Scientist: The target is the polyhydroxyalkanoic acid inclusion protein PhaP, from Bacilli.

Target sequence: MAREQVGNGVDLLWDGWLNGFKTLQSLQDDVQKKSLQAFTYQKELLDSTVATLTAIEEETKKATQDWQEKVQTSVKGISGNTQLEQVSTWLNNIQEINDKAQALSWKPSYAVLDLFVQSQNHLESTVKAAIEQQKLEREETLNKIEELTQLLKGVHKDLLVPAGV

Starting minibinder: SDSTDELARVAEAVDTKPVAHFLALQEAIYNIVKSFLEKLIEESDDEESKAVYERFMKEADDIFERIVSKAVKHVKEYRKKIAKKRAK

The two are predicted to dock like this:
Amino acid sequence: MAREQVGNGVDLLWDGWLNGFKTLQSLQDDVQKKSLQAFTYQKELLDSTVATLTAIEEETKKATQDWQEKVQTSVKGISGNTQLEQVSTWLNNIQEINDKAQALSWKPSYAVLDLFVQSQNHLESTVKAAIEQQKLEREETLNKIEELTQLLKGVHKDLLVPAGV
Amino acid sequence: SDSTDELARVAEAVDTKPVAHFLALQEAIYNIVKSFLEKLIEESDDEESKAVYERFMKEADDIFERIVSKAVKHVKEYRKKIAKKRAK
């Protein structure tokens, strides 16, 4: 019971996080579809939207980079603690996944929306091709995140269940 | 009018849904990190390590609050800009 509940709790946490990425992919698909429908009326709105997302992305990168620096500084101050070094490594790997997730969130949407801004008349088929290519790239990135998540899920469980238990 | 209002709502949903889902992702990461550190603090007998884990948690709290605050600020500024254009 307690062993199963710990494993179930870790699974629920990581599966929820992974489902967040899948929901984000679905939102990206909705954004792309709605952009095709709204293209002719939304250029200024698009520019404002891109600027807002860019600002949030930049603030987030700054905050997480500051955090990584503080974590590494704290670990350097305490030599010889293997568990603390492993926790620091785990936190850095989480940040790497977050960086890939942010690229998944923003980059494909910007590329599609930029193609809209450039031309309206004969680019519908070209825009559709670009959307399909970016869906494939998003699917590939999500698959890699899923693989890394399963690995980190296992490490998480191992760190919470001491050796021999 | 109905068509114009519906298109504006779709555009607003497009422009703010990525932010909402981004924040949900950041909250999930924050909760994963916090849950992990809380367990390590609970199980630690070493006061030096416990103090470092508590420092990591404090920094994670501060970072998450900073991300949310900045995202909300940018969305509010964006919505002001949109409202101004629609008043024309």

Colleague: All structures and binding effects here are model predictions, not experimental findings.

Scientist: What happens with Lys39Arg, Leu40Ala and Glu43Met in the binder's first helix?

Colleague: Predicted binding is weaker, so the starting design remains the running best. Originally, Lys39 rests against target Leu160, Leu40 against target Val87, and Glu43 only grazes that same Leu160. The variant cannot be placed reliably on the target. Alanine may give up useful hydrophobic surface, but the three effects cannot be separated.

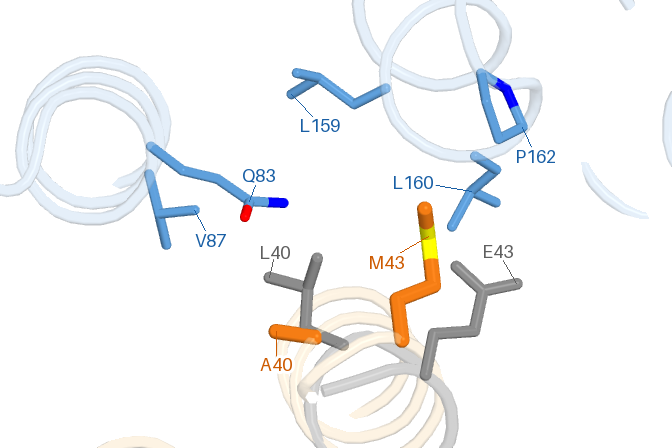
Leu40Ala and Glu43Met overlaid on the earlier pose near target Val87 and Leu160, with old side chains gray, new ones orange and target residues blue. Each close-up shows one of several predicted models, with close polar atoms joined by dashes; the discussion ignores those that don't recur across predictions.

Scientist: And Lys70Ile, in the second helix?

Colleague: Computed binding goes up sharply, making this the running best. Both side chains lie against target Glu59, while elsewhere binder Val10 gains packing on target Phe116 and binder Tyr30 a hydrogen bond to target Gln95. Removing a positive charge beside a glutamate might seem costly, but the lysine has no salt bridge to lose. A compact hydrophobic group may simply fit better.

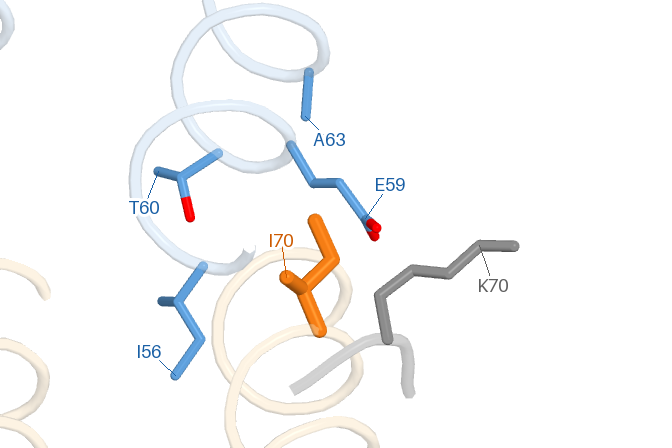
Lys70Ile with target Ile56, Glu59, Thr60 and Ala63.

Scientist: What about adding Val33Asn and Lys85Val?

Colleague: The modelled interaction gets stronger, and both are carried forward. Position 33 trades target Leu91 for Trp67 and Trp90, hydrogen bonding to the latter. Tryptophan's ring NH can donate to an amide oxygen, which may let asparagine suit these aromatic surroundings. Position 85 touches the target only lightly either way. The new Val10 and Tyr30 contacts disappear, and neither mutation can take sole credit.

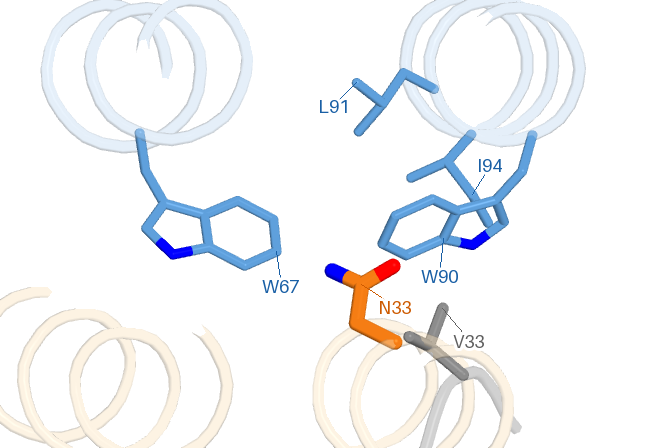
Val33Asn among target Trp67, Trp90, Leu91 and Ile94.

Scientist: How do Phe22Tyr and Tyr53Phe fare together?

Colleague: Predicted binding is much weaker, and the pair is dropped. Tyr22 keeps the phenylalanine's packing and adds hydrogen bonds to target Thr60 and Gln102. Phe53 loses the hydrogen bonds to target Asn81 and Gln83, though it packs on Gln83 and Val87. Either burying one hydroxyl or removing the other could be costly.

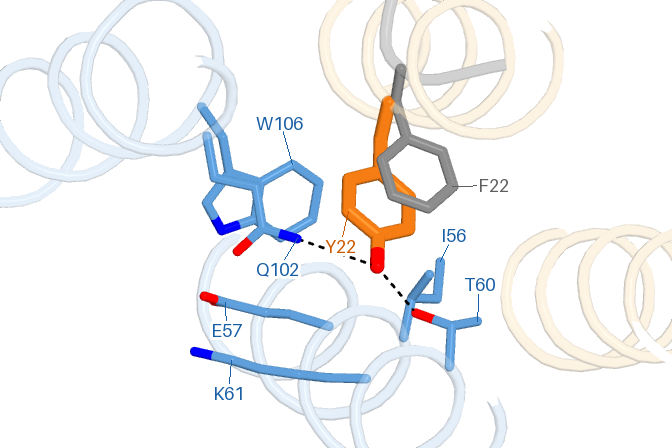
Phe22Tyr near target Ile56, Thr60, Gln102 and Trp106.

Scientist: What do Leu7Tyr, Ile29Leu and Ile67Leu do?

Colleague: Computed binding stays about level, so the running best stands. Tyr7 loses leucine's contact with target Gln42 and finds no lasting partner. Leu29 adds target Ile97 alongside Asn98, and Leu67 stays on target Thr60. The binder shifts, and its gains and losses may cancel.

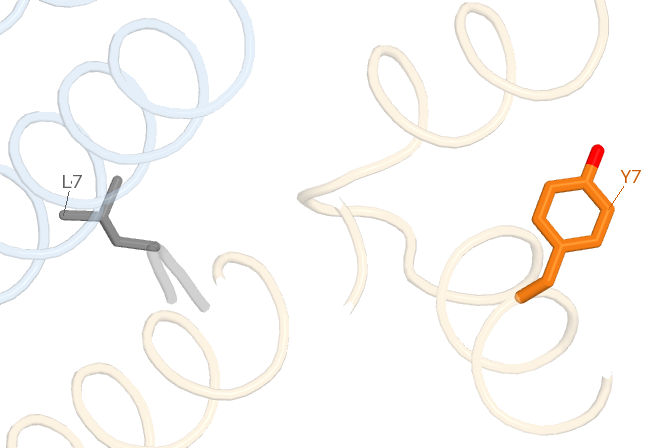
Leu7Tyr, with the old binder overlaid on the new pose and no target residue near enough to draw.

Scientist: And Val14Ile alone?

Colleague: The modelled interaction is essentially unchanged, and valine stays. It only brushes target Ser109, whereas isoleucine reaches target Thr49. There seems to be room for the extra carbon, but little reward.

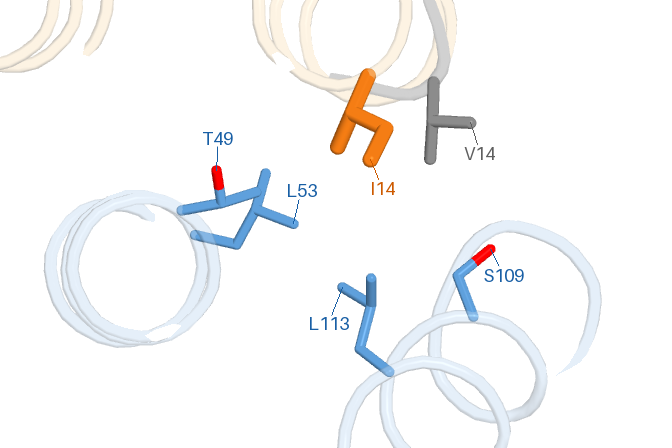
Val14Ile with target Thr49, Leu53, Ser109 and Leu113.

Scientist: What about Ile70Val with Ala71Ile?

Colleague: Predicted binding is about the same, and neither is kept. Position 70 moves from target Ile56 and Glu59 to Glu59 and Thr60, while position 71 hardly reaches Ile56 at either size. Valine, also branched and hydrophobic, appears an adequate substitute in this pairing.

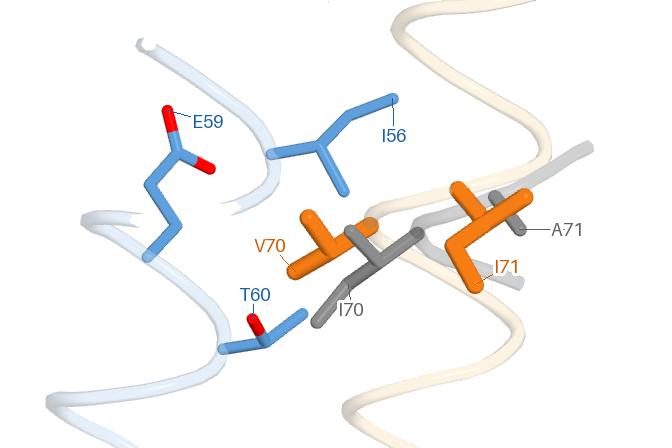
Ile70Val and Ala71Ile beside target Ile56, Glu59 and Thr60.

Scientist: How does Lys81Ile turn out?

Colleague: Computed binding goes down, so lysine stays. Both residues merely skim target Ser48, but neighbouring binder Ile82 loses its packing on target Leu45. Perhaps a hydrophobic group offers little at this peripheral site while unsettling its neighbour.

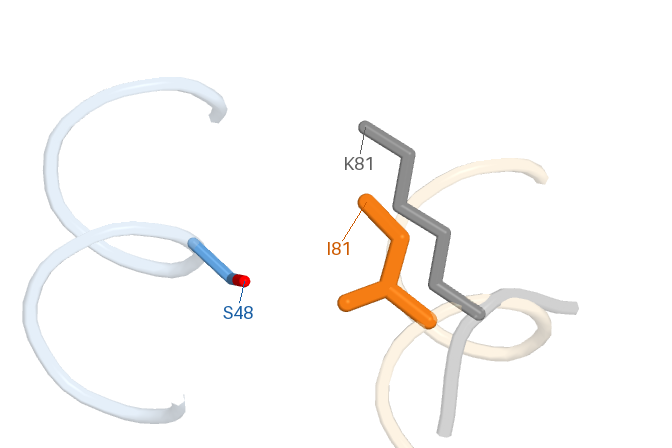
Lys81Ile near target Ser48, with the old binder overlaid on the new pose.

Scientist: And Asp15Gln with Tyr53His?

Colleague: The modelled interaction holds roughly steady, leaving the running best in place. The longer Gln15 packs on target Leu53, which aspartate scarcely reaches. His53 gives up the hydrogen bonds to target Asn81 and Gln83 and only grazes Leu84 and Val87. Those bonds seem dispensable here, unless other gains compensate.

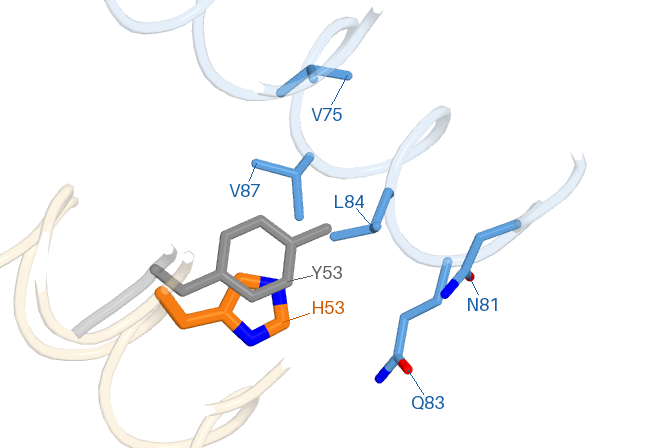
Tyr53His with target Asn81, Gln83, Leu84 and Val87.

Scientist: What comes of Tyr53Ser and His74Ile?

Colleague: Predicted binding is far weaker, and both are discarded. In the running best, Tyr53 bonds to target Asn81 and Gln83, while His74 lies on target Ala55, Ile56 and Glu59 and hydrogen bonds to that glutamate. The variant has no dependable pose. Serine lacks the ring's bulk and isoleucine cannot make a side-chain hydrogen bond, so either could matter.

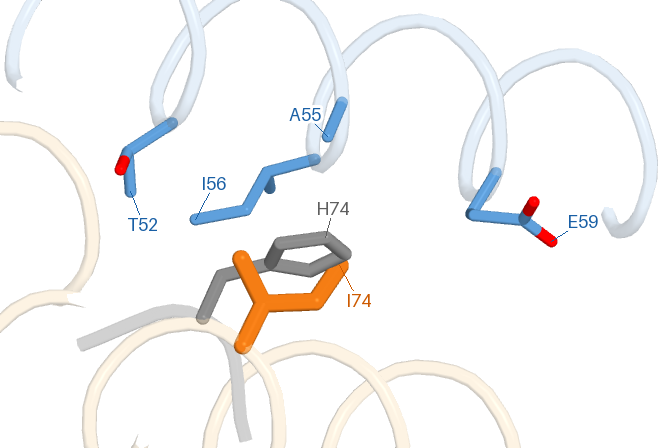
His74Ile with target Thr52, Ala55, Ile56 and Glu59.

Scientist: What about Leu37Met, Leu40Thr and Ile70Val?

Colleague: Computed binding falls, so these are set aside. Position 37 moves from target Trp67 to Val87. Thr40 loses the packing and backbone hydrogen bond to target Gln83, and Val70 keeps target Glu59 but loses Ile56. Since Val70 is tolerated alongside Ile71, suspicion leans toward the first helix, where both variants that shrink Leu40 do worse.

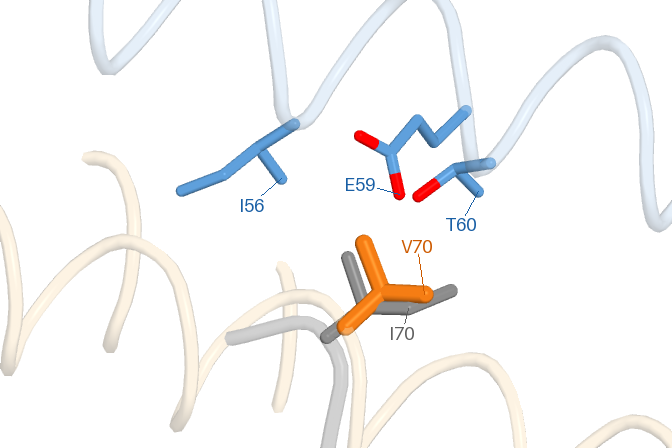
Ile70Val beside target Ile56, Glu59 and Thr60.

Scientist: And Gln26Ala, Glu43Gln and Glu48Gln?

Colleague: The modelled interaction gets weaker, and none is retained. Alanine cannot make Gln26's hydrogen bond to target Asn98. Position 43 remains marginal, and position 48 stays on target Ile78. The binder also shifts, with its Phe22 leaving target Thr60 and Gln102, which may matter as much as the lost bond.

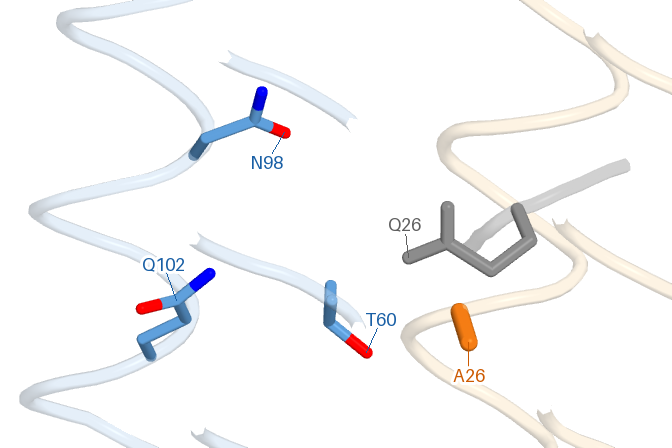
Gln26Ala near target Thr60, Asn98 and Gln102.

Scientist: How do Pro18Ser, Ala60Thr and His74Arg fare?

Colleague: Predicted binding is stronger, and this becomes the running best. Ser18 keeps target Leu53, adds Trp106 and hydrogen bonds to Ser109. Replacing proline also restores a backbone NH, which may help the helix. Arg74 still packs on target Ala55 and Ile56 but turns the hydrogen bond with Glu59 into a salt bridge. Binder Thr60 has only slight contact with target Trp67, where alanine packs. Positions 18 and 74 look the likelier contributors, though neither is isolated.

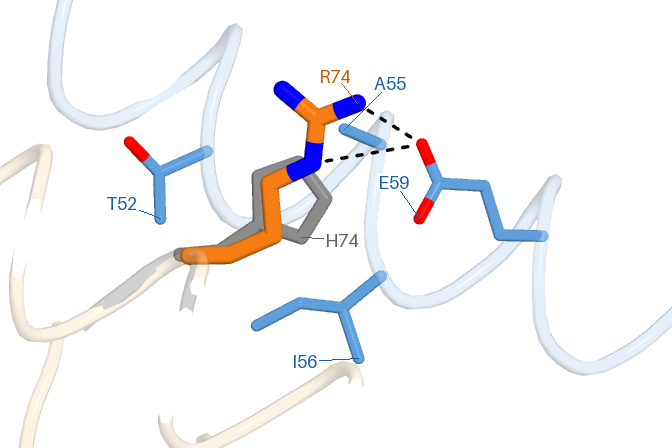
His74Arg with target Thr52, Ala55, Ile56 and Glu59.

Scientist: What does Ile82Val do?

Colleague: Computed binding barely moves, and isoleucine stays. Both residues pack on target Leu45, so the extra carbon seems unnecessary for that hydrophobic contact.

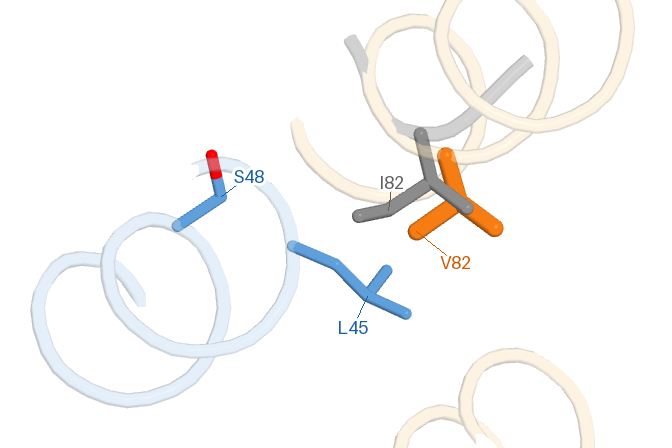
Ile82Val beside target Leu45 and Ser48.

Scientist: And His21Thr with Phe56Met?

Colleague: The modelled interaction gets stronger, so both join the running best. Thr21 gives up histidine's hydrogen bond to target Ser105, and binder Phe22 now packs there. Met56 keeps target Val71 and Ser74 and exchanges Lys70 for Val75. Its flexible chain may follow this surface better than a rigid ring, although the credit could belong to either mutation. The gain comes despite binder Gln26 losing its bond to target Asn98.

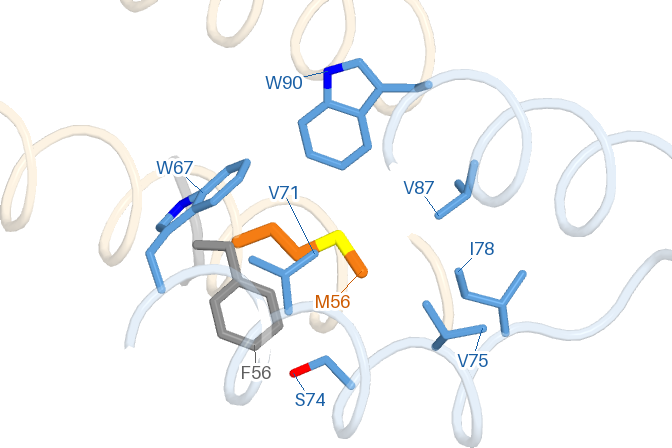
Phe56Met with target Trp67, Val71, Ser74 and Val75.

Scientist: What about Phe22Tyr paired with Tyr78Phe?

Colleague: Predicted binding is little changed, so neither is adopted. Tyr22 again hydrogen bonds to target Thr60 and Gln102, this time losing Ile56. Phe78 loses the bond to target Thr49 but still packs on Ser48, Thr49 and Thr52. Tyrosine at 22 is therefore not always harmful, and the earlier large drop may reflect Tyr53Phe or the different background.

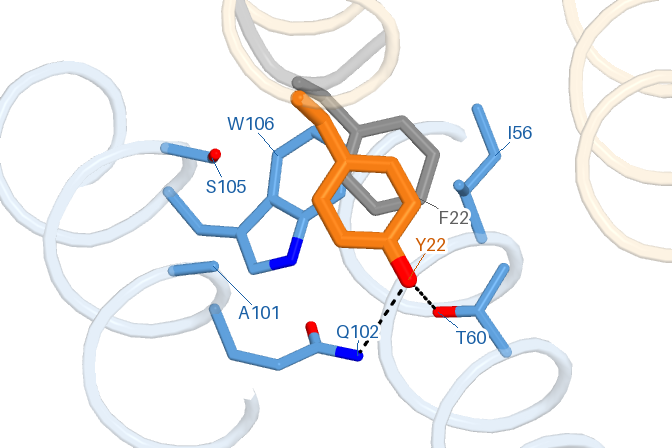
Phe22Tyr near target Thr60, Gln102, Ser105 and Trp106.

Scientist: And Val52Ala, Tyr78Phe and Lys88Gln?

Colleague: Computed binding is comparable, and the running best stands. Ala52 keeps target Gly77 but loses Ser74 and Ile78, while position 88 stays on target Tyr41. Phe78 again preserves its packing without the hydrogen bond, suggesting that the hydroxyl contributes little.

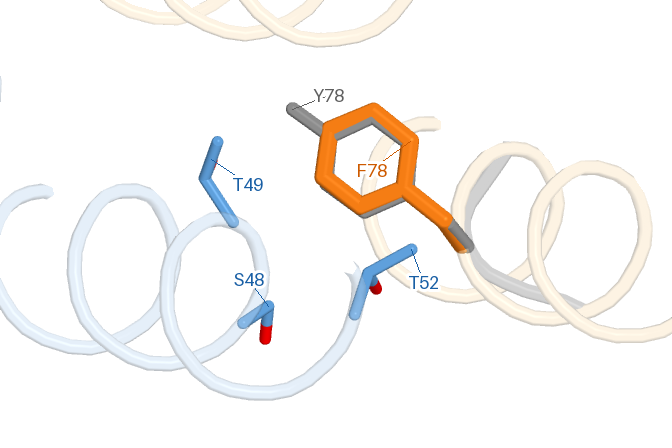
Tyr78Phe against target Ser48, Thr49 and Thr52.

Scientist: What happens with Phe22Ile, Arg55Trp and Arg74Ser?

Colleague: The modelled interaction gets much weaker, and all three are dropped. Ile22 keeps target Ser105 and Trp106 but no longer reaches across to Ile56 and Thr60. Ser74 in the binder loses target Ala55 and the salt bridge to Glu59. Trp55 gains packing on target Lys70 and Ser74, where arginine has little contact. The losses at 22 and 74 are plausible causes, but cannot be told apart.

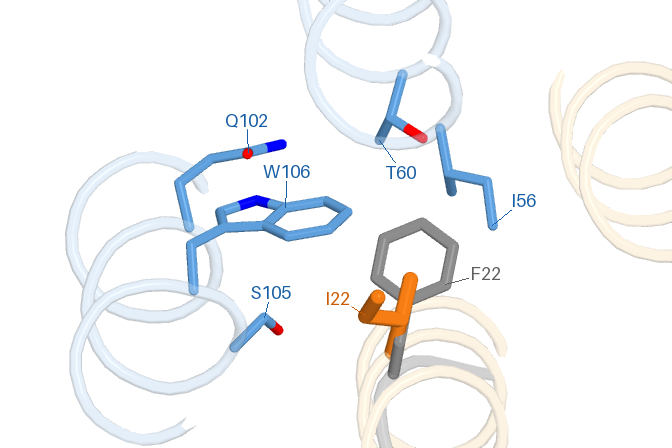
Phe22Ile with target Ile56, Thr60, Ser105 and Trp106.

Scientist: Which design is best overall?

Colleague: The one carrying Pro18Ser, His21Thr, Val33Asn, Phe56Met, Ala60Thr, Lys70Ile, His74Arg and Lys85Val. Its predicted binding is far stronger than the starting design's, with a confidently modelled interface.

Final sequence: SDSTDELARVAEAVDTKSVATFLALQEAIYNINKSFLEKLIEESDDEESKAVYERMMKETDDIFERIVSIAVKRVKEYRKKIAKVRAK

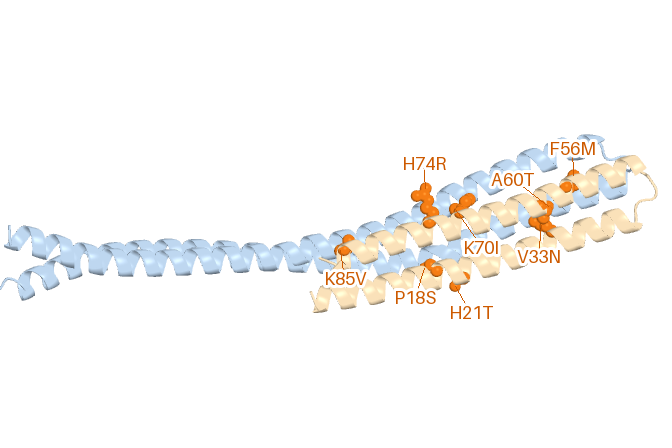
The final complex, with the target pale blue, the binder pale orange and side chains that differ from the start as orange spheres.

Scientist: So what does this target want from a binder?

Colleague: The predictions favor two helices with extensive hydrophobic packing and a few well-placed polar groups. On the binder's first helix, Leu7 covers target Leu45 and Phe116, an aromatic ring at 22 spans toward target Thr60 and Trp106, and Ile29 and Phe36 meet target Ile94 and Trp90 respectively. Ser18 and Asn33, each introduced with other mutations, supply hydrogen bonds to target Ser109 and Trp90.

On the second helix, the clearest preference is a branched hydrophobic residue over lysine at 70, beside target Ile56 and Glu59. The best design also has arginine at 74 pairing with that glutamate, methionine at 56 against target Val71 and Val75, and an aromatic ring at 78 over target Thr49 and Thr52. Valine and isoleucine serve about equally at 14 and 82.

The predictions disfavor isoleucine at the peripheral position 81. With less certainty, because the mutations come in groups, they also argue against shrinking Leu40, removing the ring at 22, replacing Tyr53 with phenylalanine or serine, or leaving position 74 unable to bond with target Glu59. Extra hydrogen bonds alone do not ensure stronger predicted binding.